The binder covers a long, mostly helical face of the exodeoxyribonuclease 7 small subunit from Thermotoga maritima. Leucines, valines, a phenylalanine and a tyrosine form a nonpolar strip on this target, with acidic and basic side chains along its edges.

Target sequence: MNFEEMMKELEEIVNRLENEDLPLEESIKLFERGVELYRKCKEILQQNRLKIIDVMKELEGEIDASGRDQENELR

Starting binder: PSELIRRMLDLFREAGSADGNDDAQAVIDAVERGESADSIAEKGRNVKADNDLSYLSSLVMRFFAAVVAKLLRQ

None of these binders has been made or tested, and all structures and binding effects are predictions.

The starting binder lays its fourth helix along the strip, from target Leu45 at one end to target Leu24 at the other. Its first helix covers target Ile28, Phe31 and Tyr38. Each mutant is built on the running best and compared with it, and substitutions always refer to the binder.

What does Q74I do at the binder's tip, where Gln74 only grazes target Leu24? It is predicted to be harmful. The isoleucine cannot be placed reliably, so the contacts offer no explanation, and the starting design remains the running best.

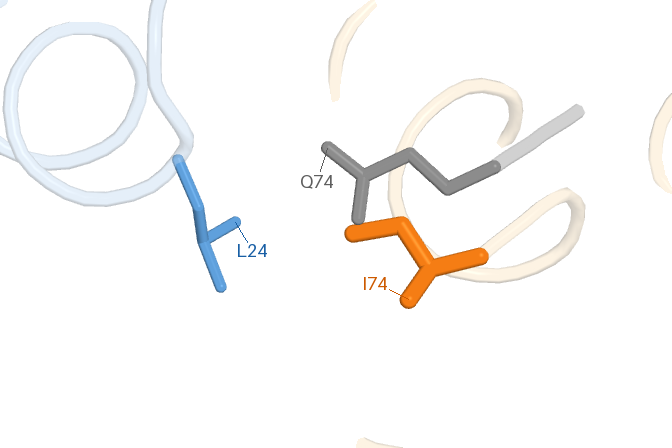
Q74I beside target Leu24, with the old side chain in gray, the new one in orange and the target in blue. Here and below, any dashes link polar atoms that lie close in one sampled model; the text counts only contacts that most of the models share.

How does Q74L fare in the same spot, at the fringe of target Leu24? It is predicted to be harmless but brings no gain, and is not kept. This pose is also uncertain, leaving the difference between leucine and isoleucine unexplained.

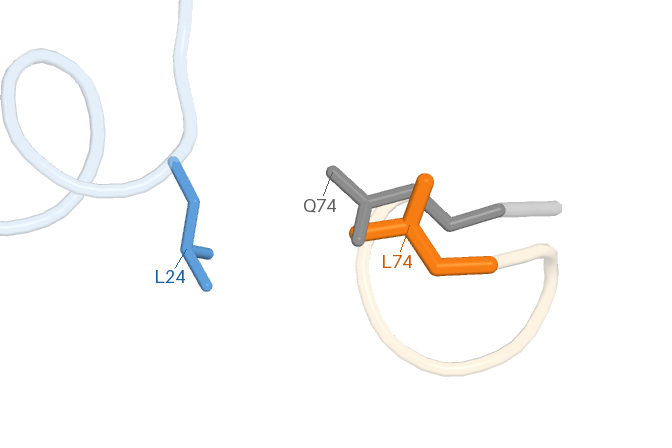
Q74L beside target Leu24.

Binder Leu56 lies against target Met7, Tyr38, Cys41, Lys42 and Leu45, while binder Lys70 forms a salt bridge with target Asp21 and a hydrogen bond to the target's Leu22 backbone. What follows from L56F with K70H? Predicted binding is about the same, and the running best stands. Neither new side chain has a dependable modelled position, so it is unclear what replaces the old contacts.

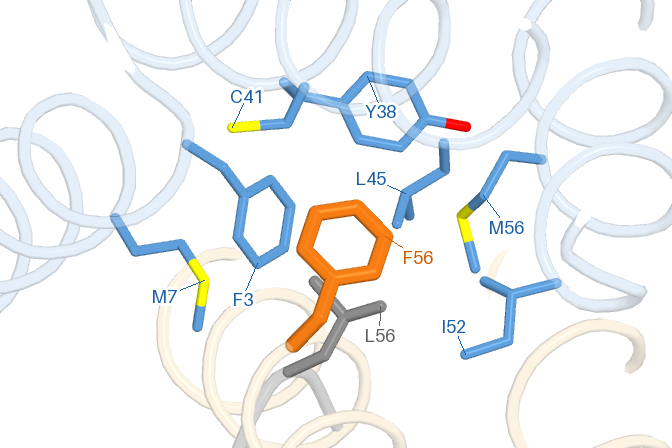
L56F among target residues including Met7, Tyr38, Cys41 and Leu45, with the old binder laid onto the new pose.

Binder Ala41, in the third helix, has no steady target contact, whereas Phe63, in the fourth, meets target Leu10, Val14, Leu17, Phe31, Gly34 and Val35. What happens with A41R and F63A together? The mutant is predicted to bind far better and becomes the running best. Arg41 rests against target Glu18 and hydrogen-bonds to its backbone, while Ala63 only brushes the strip. In a binder loop, Gly16 gains a backbone hydrogen bond to target Lys42, and Ser17 settles against target Tyr38. Arginine may supply a new anchor, and removing the bulky ring may let the binder seat differently, but neither substitution can be credited alone.

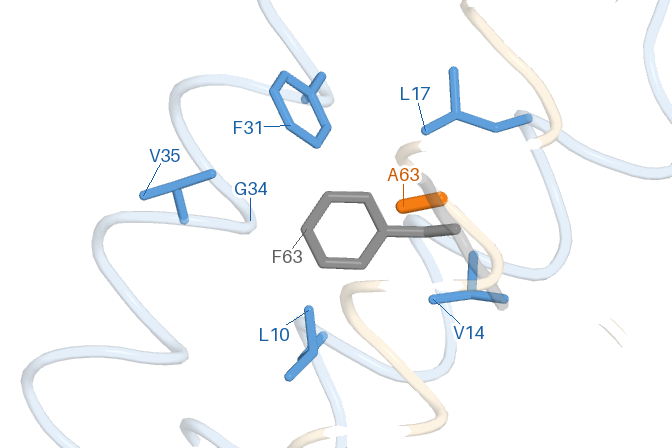
F63A with target Leu10, Val14, Leu17, Phe31, Gly34 and Val35.

What is the effect of R62Y, given that binder Arg62 lies against target Val14 and Glu18 and forms a salt bridge with the latter? The predicted effect is negative. Tyr62 keeps only the Val14 contact, and binder Arg41 loses its hydrogen bond to the target backbone. A neutral ring probably cannot replace a positive charge beside this acidic patch.

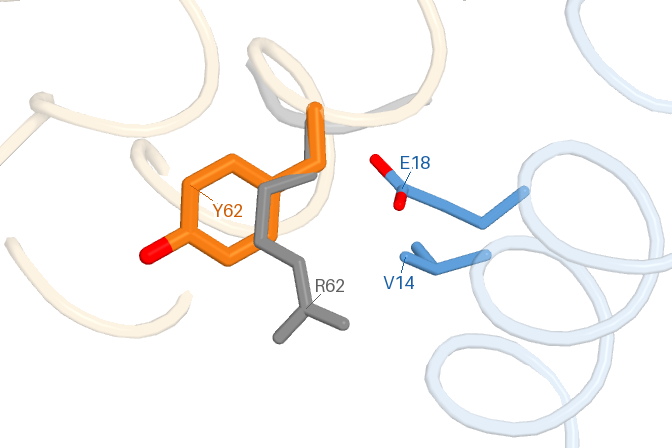
R62Y with target Val14 and Glu18.

Binder Phe64 touches target Phe31, and binder Lys70 now lies along target Leu24 and Ser27 as well as bonding to Asp21 and Leu22. How does F64L with K70L compare? The pair is predicted to be harmless, without displacing the running best. Leu64 still meets target Phe31, and Leu70 keeps target Leu24 but gives up the polar bonds. Those bonds may be dispensable, or new contacts, including backbone hydrogen bonds to target Arg75, may compensate.

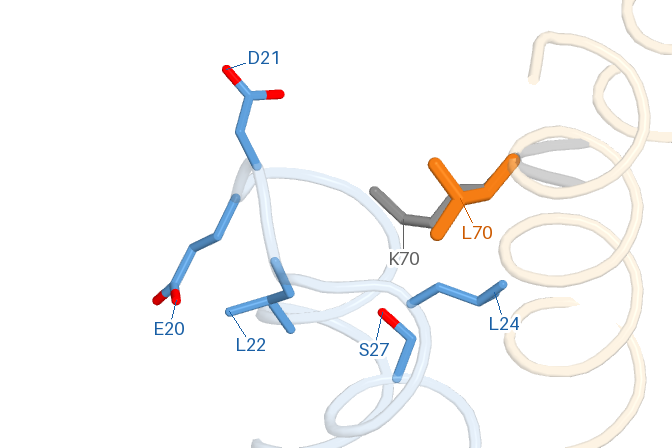
K70L with target Glu20, Asp21, Leu22, Leu24 and Ser27.

What about R62K, which puts another positive residue where binder Arg62 touches target Val14 and pairs with target Glu18? This mutant is predicted to bind worse. Lys62 touches both residues but makes no salt bridge, although binder Arg41 now forms one with Glu18. Charge alone seems insufficient at position 62, where arginine's reach and broad guanidinium group may matter.

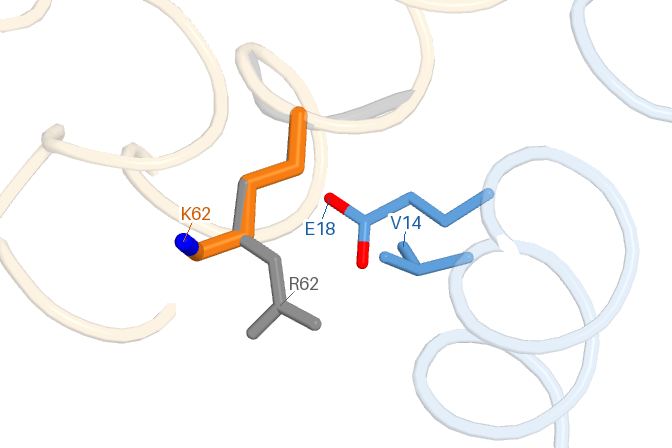
R62K with target Val14 and Glu18.

In the binder's first helix, Met8 rests on target Phe31. What does M8F bring? The substitution is predicted to be harmful. Phe8 reaches target Val35 as well as Phe31, but binder Phe12 leaves Phe31, binder Ala15 leaves target Tyr38, and binder Gly16 loses its bond to target Lys42. The rigid ring appears to shift its neighbours in a way that flexible methionine does not.

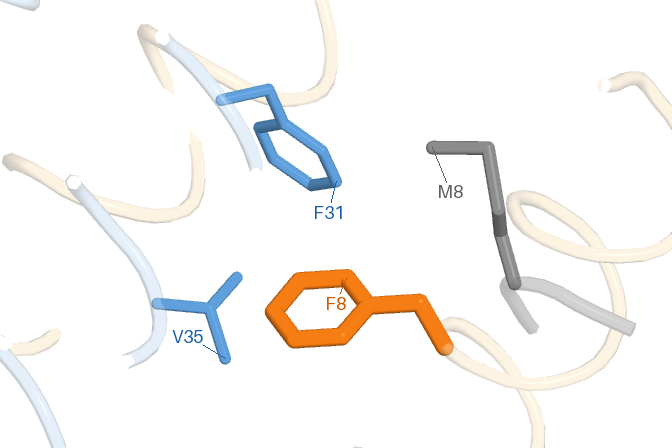
M8F with target Phe31 and Val35, with the old binder laid onto the new pose.

How does the binder respond to S17R, at a loop serine that touches target Tyr38 and bonds to it through the backbone? The predicted effect is neutral, and the substitution is left behind. Arg17 only skims target Tyr38 and Lys42, suggesting that a long, positive side chain finds little to hold here.

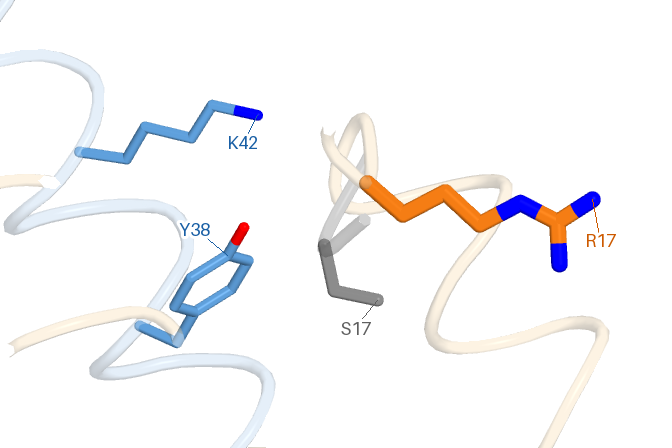
S17R with target Tyr38 and Lys42.

Binder Leu53 sits against target Leu45, and binder Ser57 just reaches target Tyr38. What comes of L53Y with S57K? The mutant is predicted to bind far worse. Tyr53 contacts target Lys42 and Leu45, and Lys57 lies on target Tyr38, but binder Phe12 and Val60 lose target Phe31 and Val35, respectively. Crowding, or added positive charge near target Lys42, could be responsible, though the two substitutions cannot be separated.

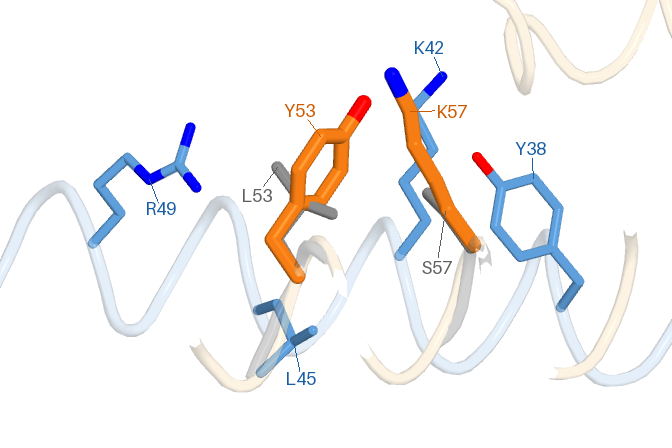
L53Y and S57K with target Tyr38, Lys42, Leu45 and Arg49.

The backbone of binder Gly16 bonds to target Lys42, and binder Leu59 covers target Leu10, Glu11 and Val14. Where do G16Q and L59V lead? Their predicted effect is negative. Gln16 keeps the backbone bond and adds a hydrogen bond to target Tyr38, while Val59 retains leucine's partners. The contacts do not clearly explain the result, but the loop may prefer glycine's flexibility, or the shorter valine may fill its site less well.

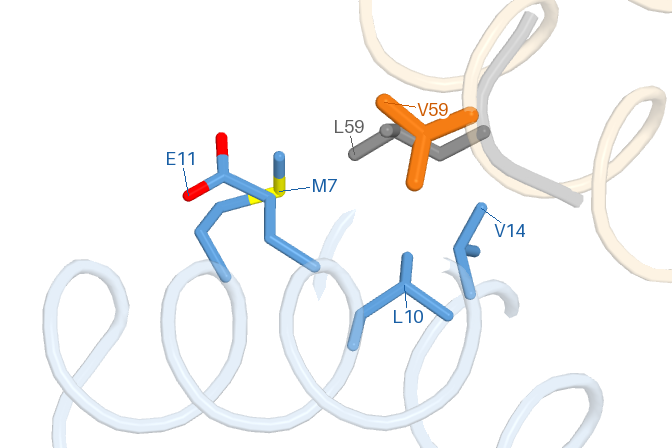
L59V with target Met7, Leu10, Glu11 and Val14.

What if R62H and K70N replace the binder residues that form salt bridges with target Glu18 and Asp21? The combination is predicted to be harmful. His62 hydrogen-bonds to target Glu18 but loses target Val14, and Asn70 hardly reaches target Leu17 and Glu20. Both salt bridges are gone. Given the other substitutions at position 62, losing that arginine is a plausible cause, though Asn70 may contribute.

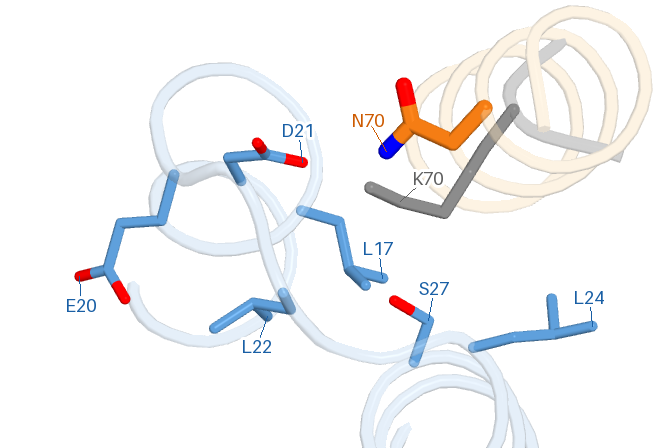
K70N with target Leu17, Glu20, Asp21, Leu22, Leu24 and Ser27.

How does F64W affect the site where binder Phe64 meets target Phe31? The mutant is predicted to bind worse. Trp64 keeps that contact, but binder Phe12 loses its own with Phe31, and binder Val60 parts from target Val35. The larger ring may be too bulky for a site that accepted leucine in an earlier pair.

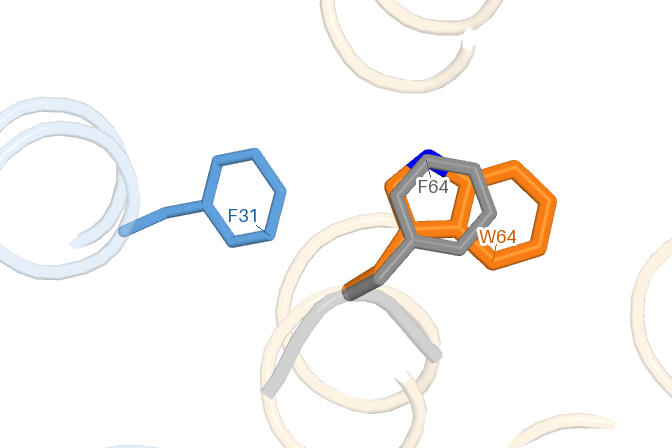
F64W with target Phe31.

Binder Ala63 lightly touches target Val14, Leu17 and Phe31, while binder Ala66 sits against target Leu17 and Glu18. What results from A63L with A66W? Predicted binding changes little, so both alanines stay. Leu63 contacts target Leu17, Phe31 and Gly34, and Trp66 adds a hydrogen bond to the target's Leu17 backbone. These gains may be offset elsewhere, as binder Ala15 and Gly16 release target Tyr38 and Lys42.

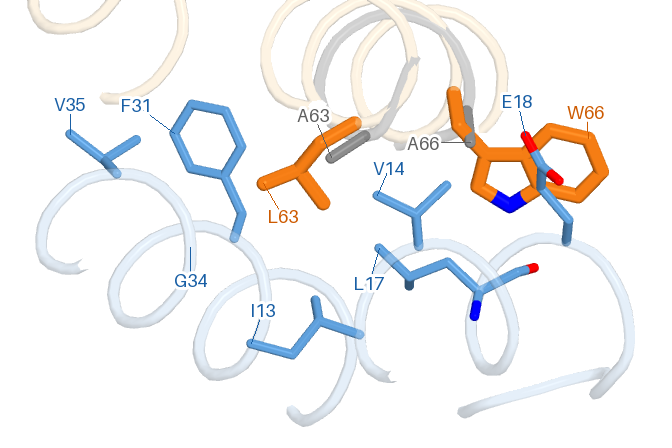
A63L and A66W among target residues including Leu17, Glu18, Phe31 and Gly34.

What does S57T do, where binder Ser57 makes only glancing contact with target Tyr38? It is predicted to be helpful and joins A41R and F63A in the running best. Thr57 is likewise only just in touch with the tyrosine, so the contacts do not account for the gain.

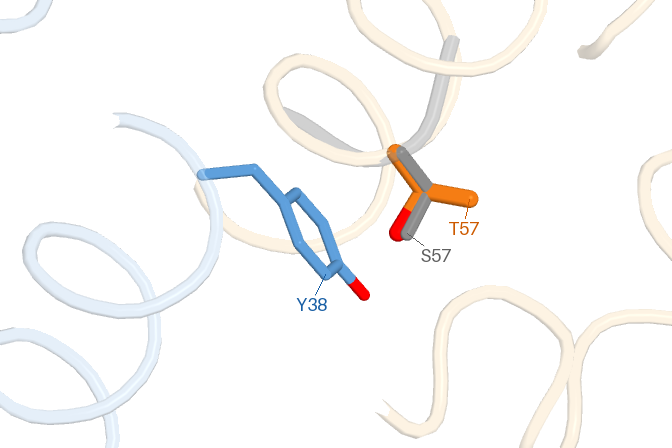
S57T with target Tyr38.

Binder Asp52 touches target Leu45 near the beginning of the fourth binder helix. How does D52P fare? It is predicted to be harmless, with no clear benefit, and is not adopted here. Pro52 keeps the Leu45 contact while binder Leu53 loses it. Proline is probably tolerated because a helix's first turn does not need the backbone NH that proline lacks.

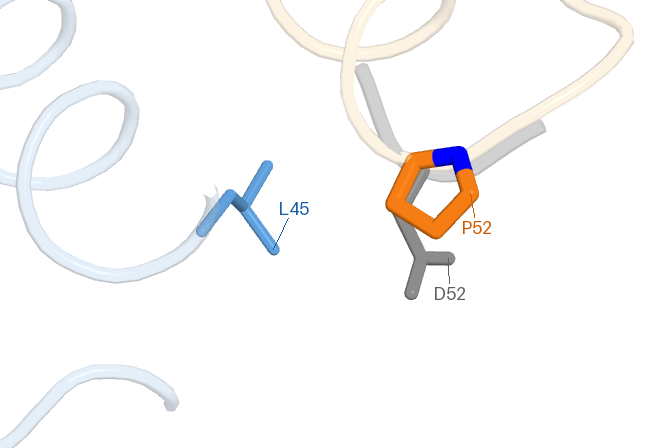
D52P with target Leu45.

What does S17V change in the loop where binder Ser17 leans on target Tyr38? The predicted effect is positive, and this mutant becomes the running best. Val17 stays against the tyrosine, and binder Leu53 gains contact with target Lys42. A compact, nonpolar side chain likely suits the aromatic ring better than either serine or arginine.

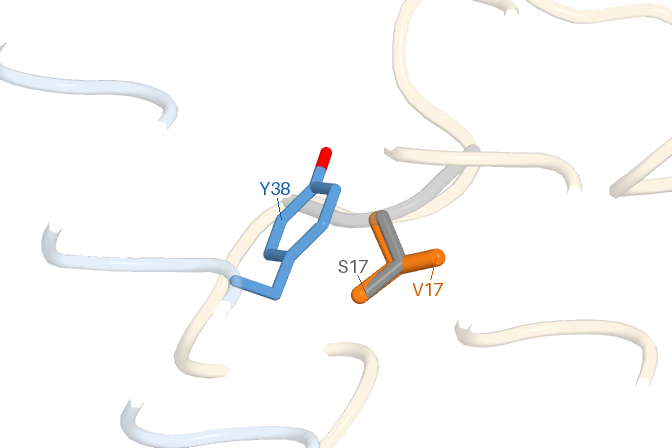
S17V with target Tyr38.

Binder Phe12 contacts target Phe31 and Val35, and binder Asp52 still touches target Leu45. What happens when F12L accompanies D52P? The mutant is predicted to bind slightly better, and both substitutions are kept. Leu12 retains only target Phe31, Pro52 reaches target Met56 as well as Leu45, and binder Gly16 loses its bond to target Lys42. The earlier neutral result for D52P hints at a role for Leu12, but that mutant lacked Val17, so the credit remains uncertain.

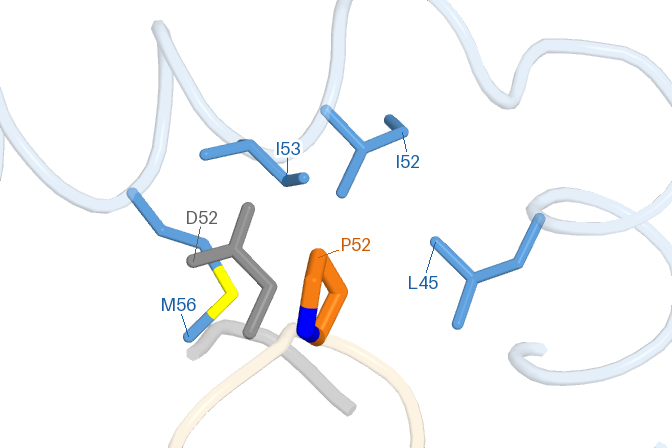
D52P with target Leu45, Ile52, Ile53 and Met56.

The best design overall carries F12L, S17V, A41R, D52P, S57T and F63A. It is predicted to bind far better than the start, and its interface is modelled with confidence.

Final binder: PSELIRRMLDLLREAGVADGNDDAQAVIDAVERGESADSIREKGRNVKADNPLSYLTSLVMRAFAAVVAKLLRQ

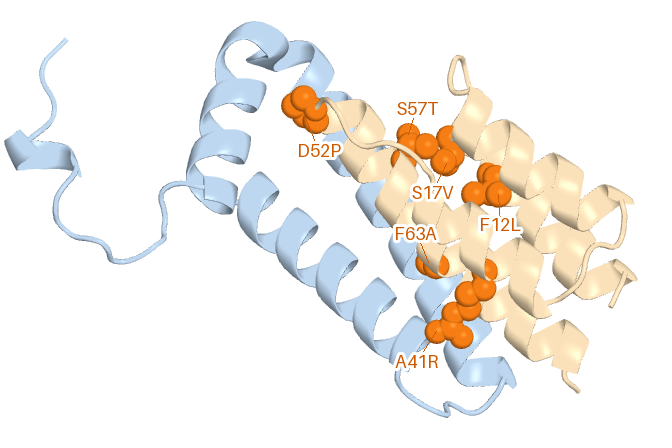
The final complex, with the target in pale blue, the binder in pale orange and the side chains that differ from the start as orange spheres.

The predictions favor a binder that covers this target's nonpolar strip without crowding it. In the fourth helix, binder Leu56, Leu59, Val60, Val67 and Leu71 span the surface formed by target Met7, Leu10, Val14, Leu17, Leu24 and Tyr38. Binder Met8, Leu11, Leu12 and Phe64 gather around target Phe31. Beside target Tyr38, the preferred side chains are small and branched: valine at binder position 17 and threonine at 57.

At target Glu18, the predictions favor arginine at binder position 62, and the largest gain comes from a second arginine at 41 paired with alanine at 63. Binder position 70 appears more forgiving despite its salt bridge, and 52 accepts proline. The changes to avoid, by these predictions, are replacing Arg62, enlarging positions 8 and 64 to phenylalanine and tryptophan, placing isoleucine at 74, and pairing G16Q with L59V or, above all, L53Y with S57K.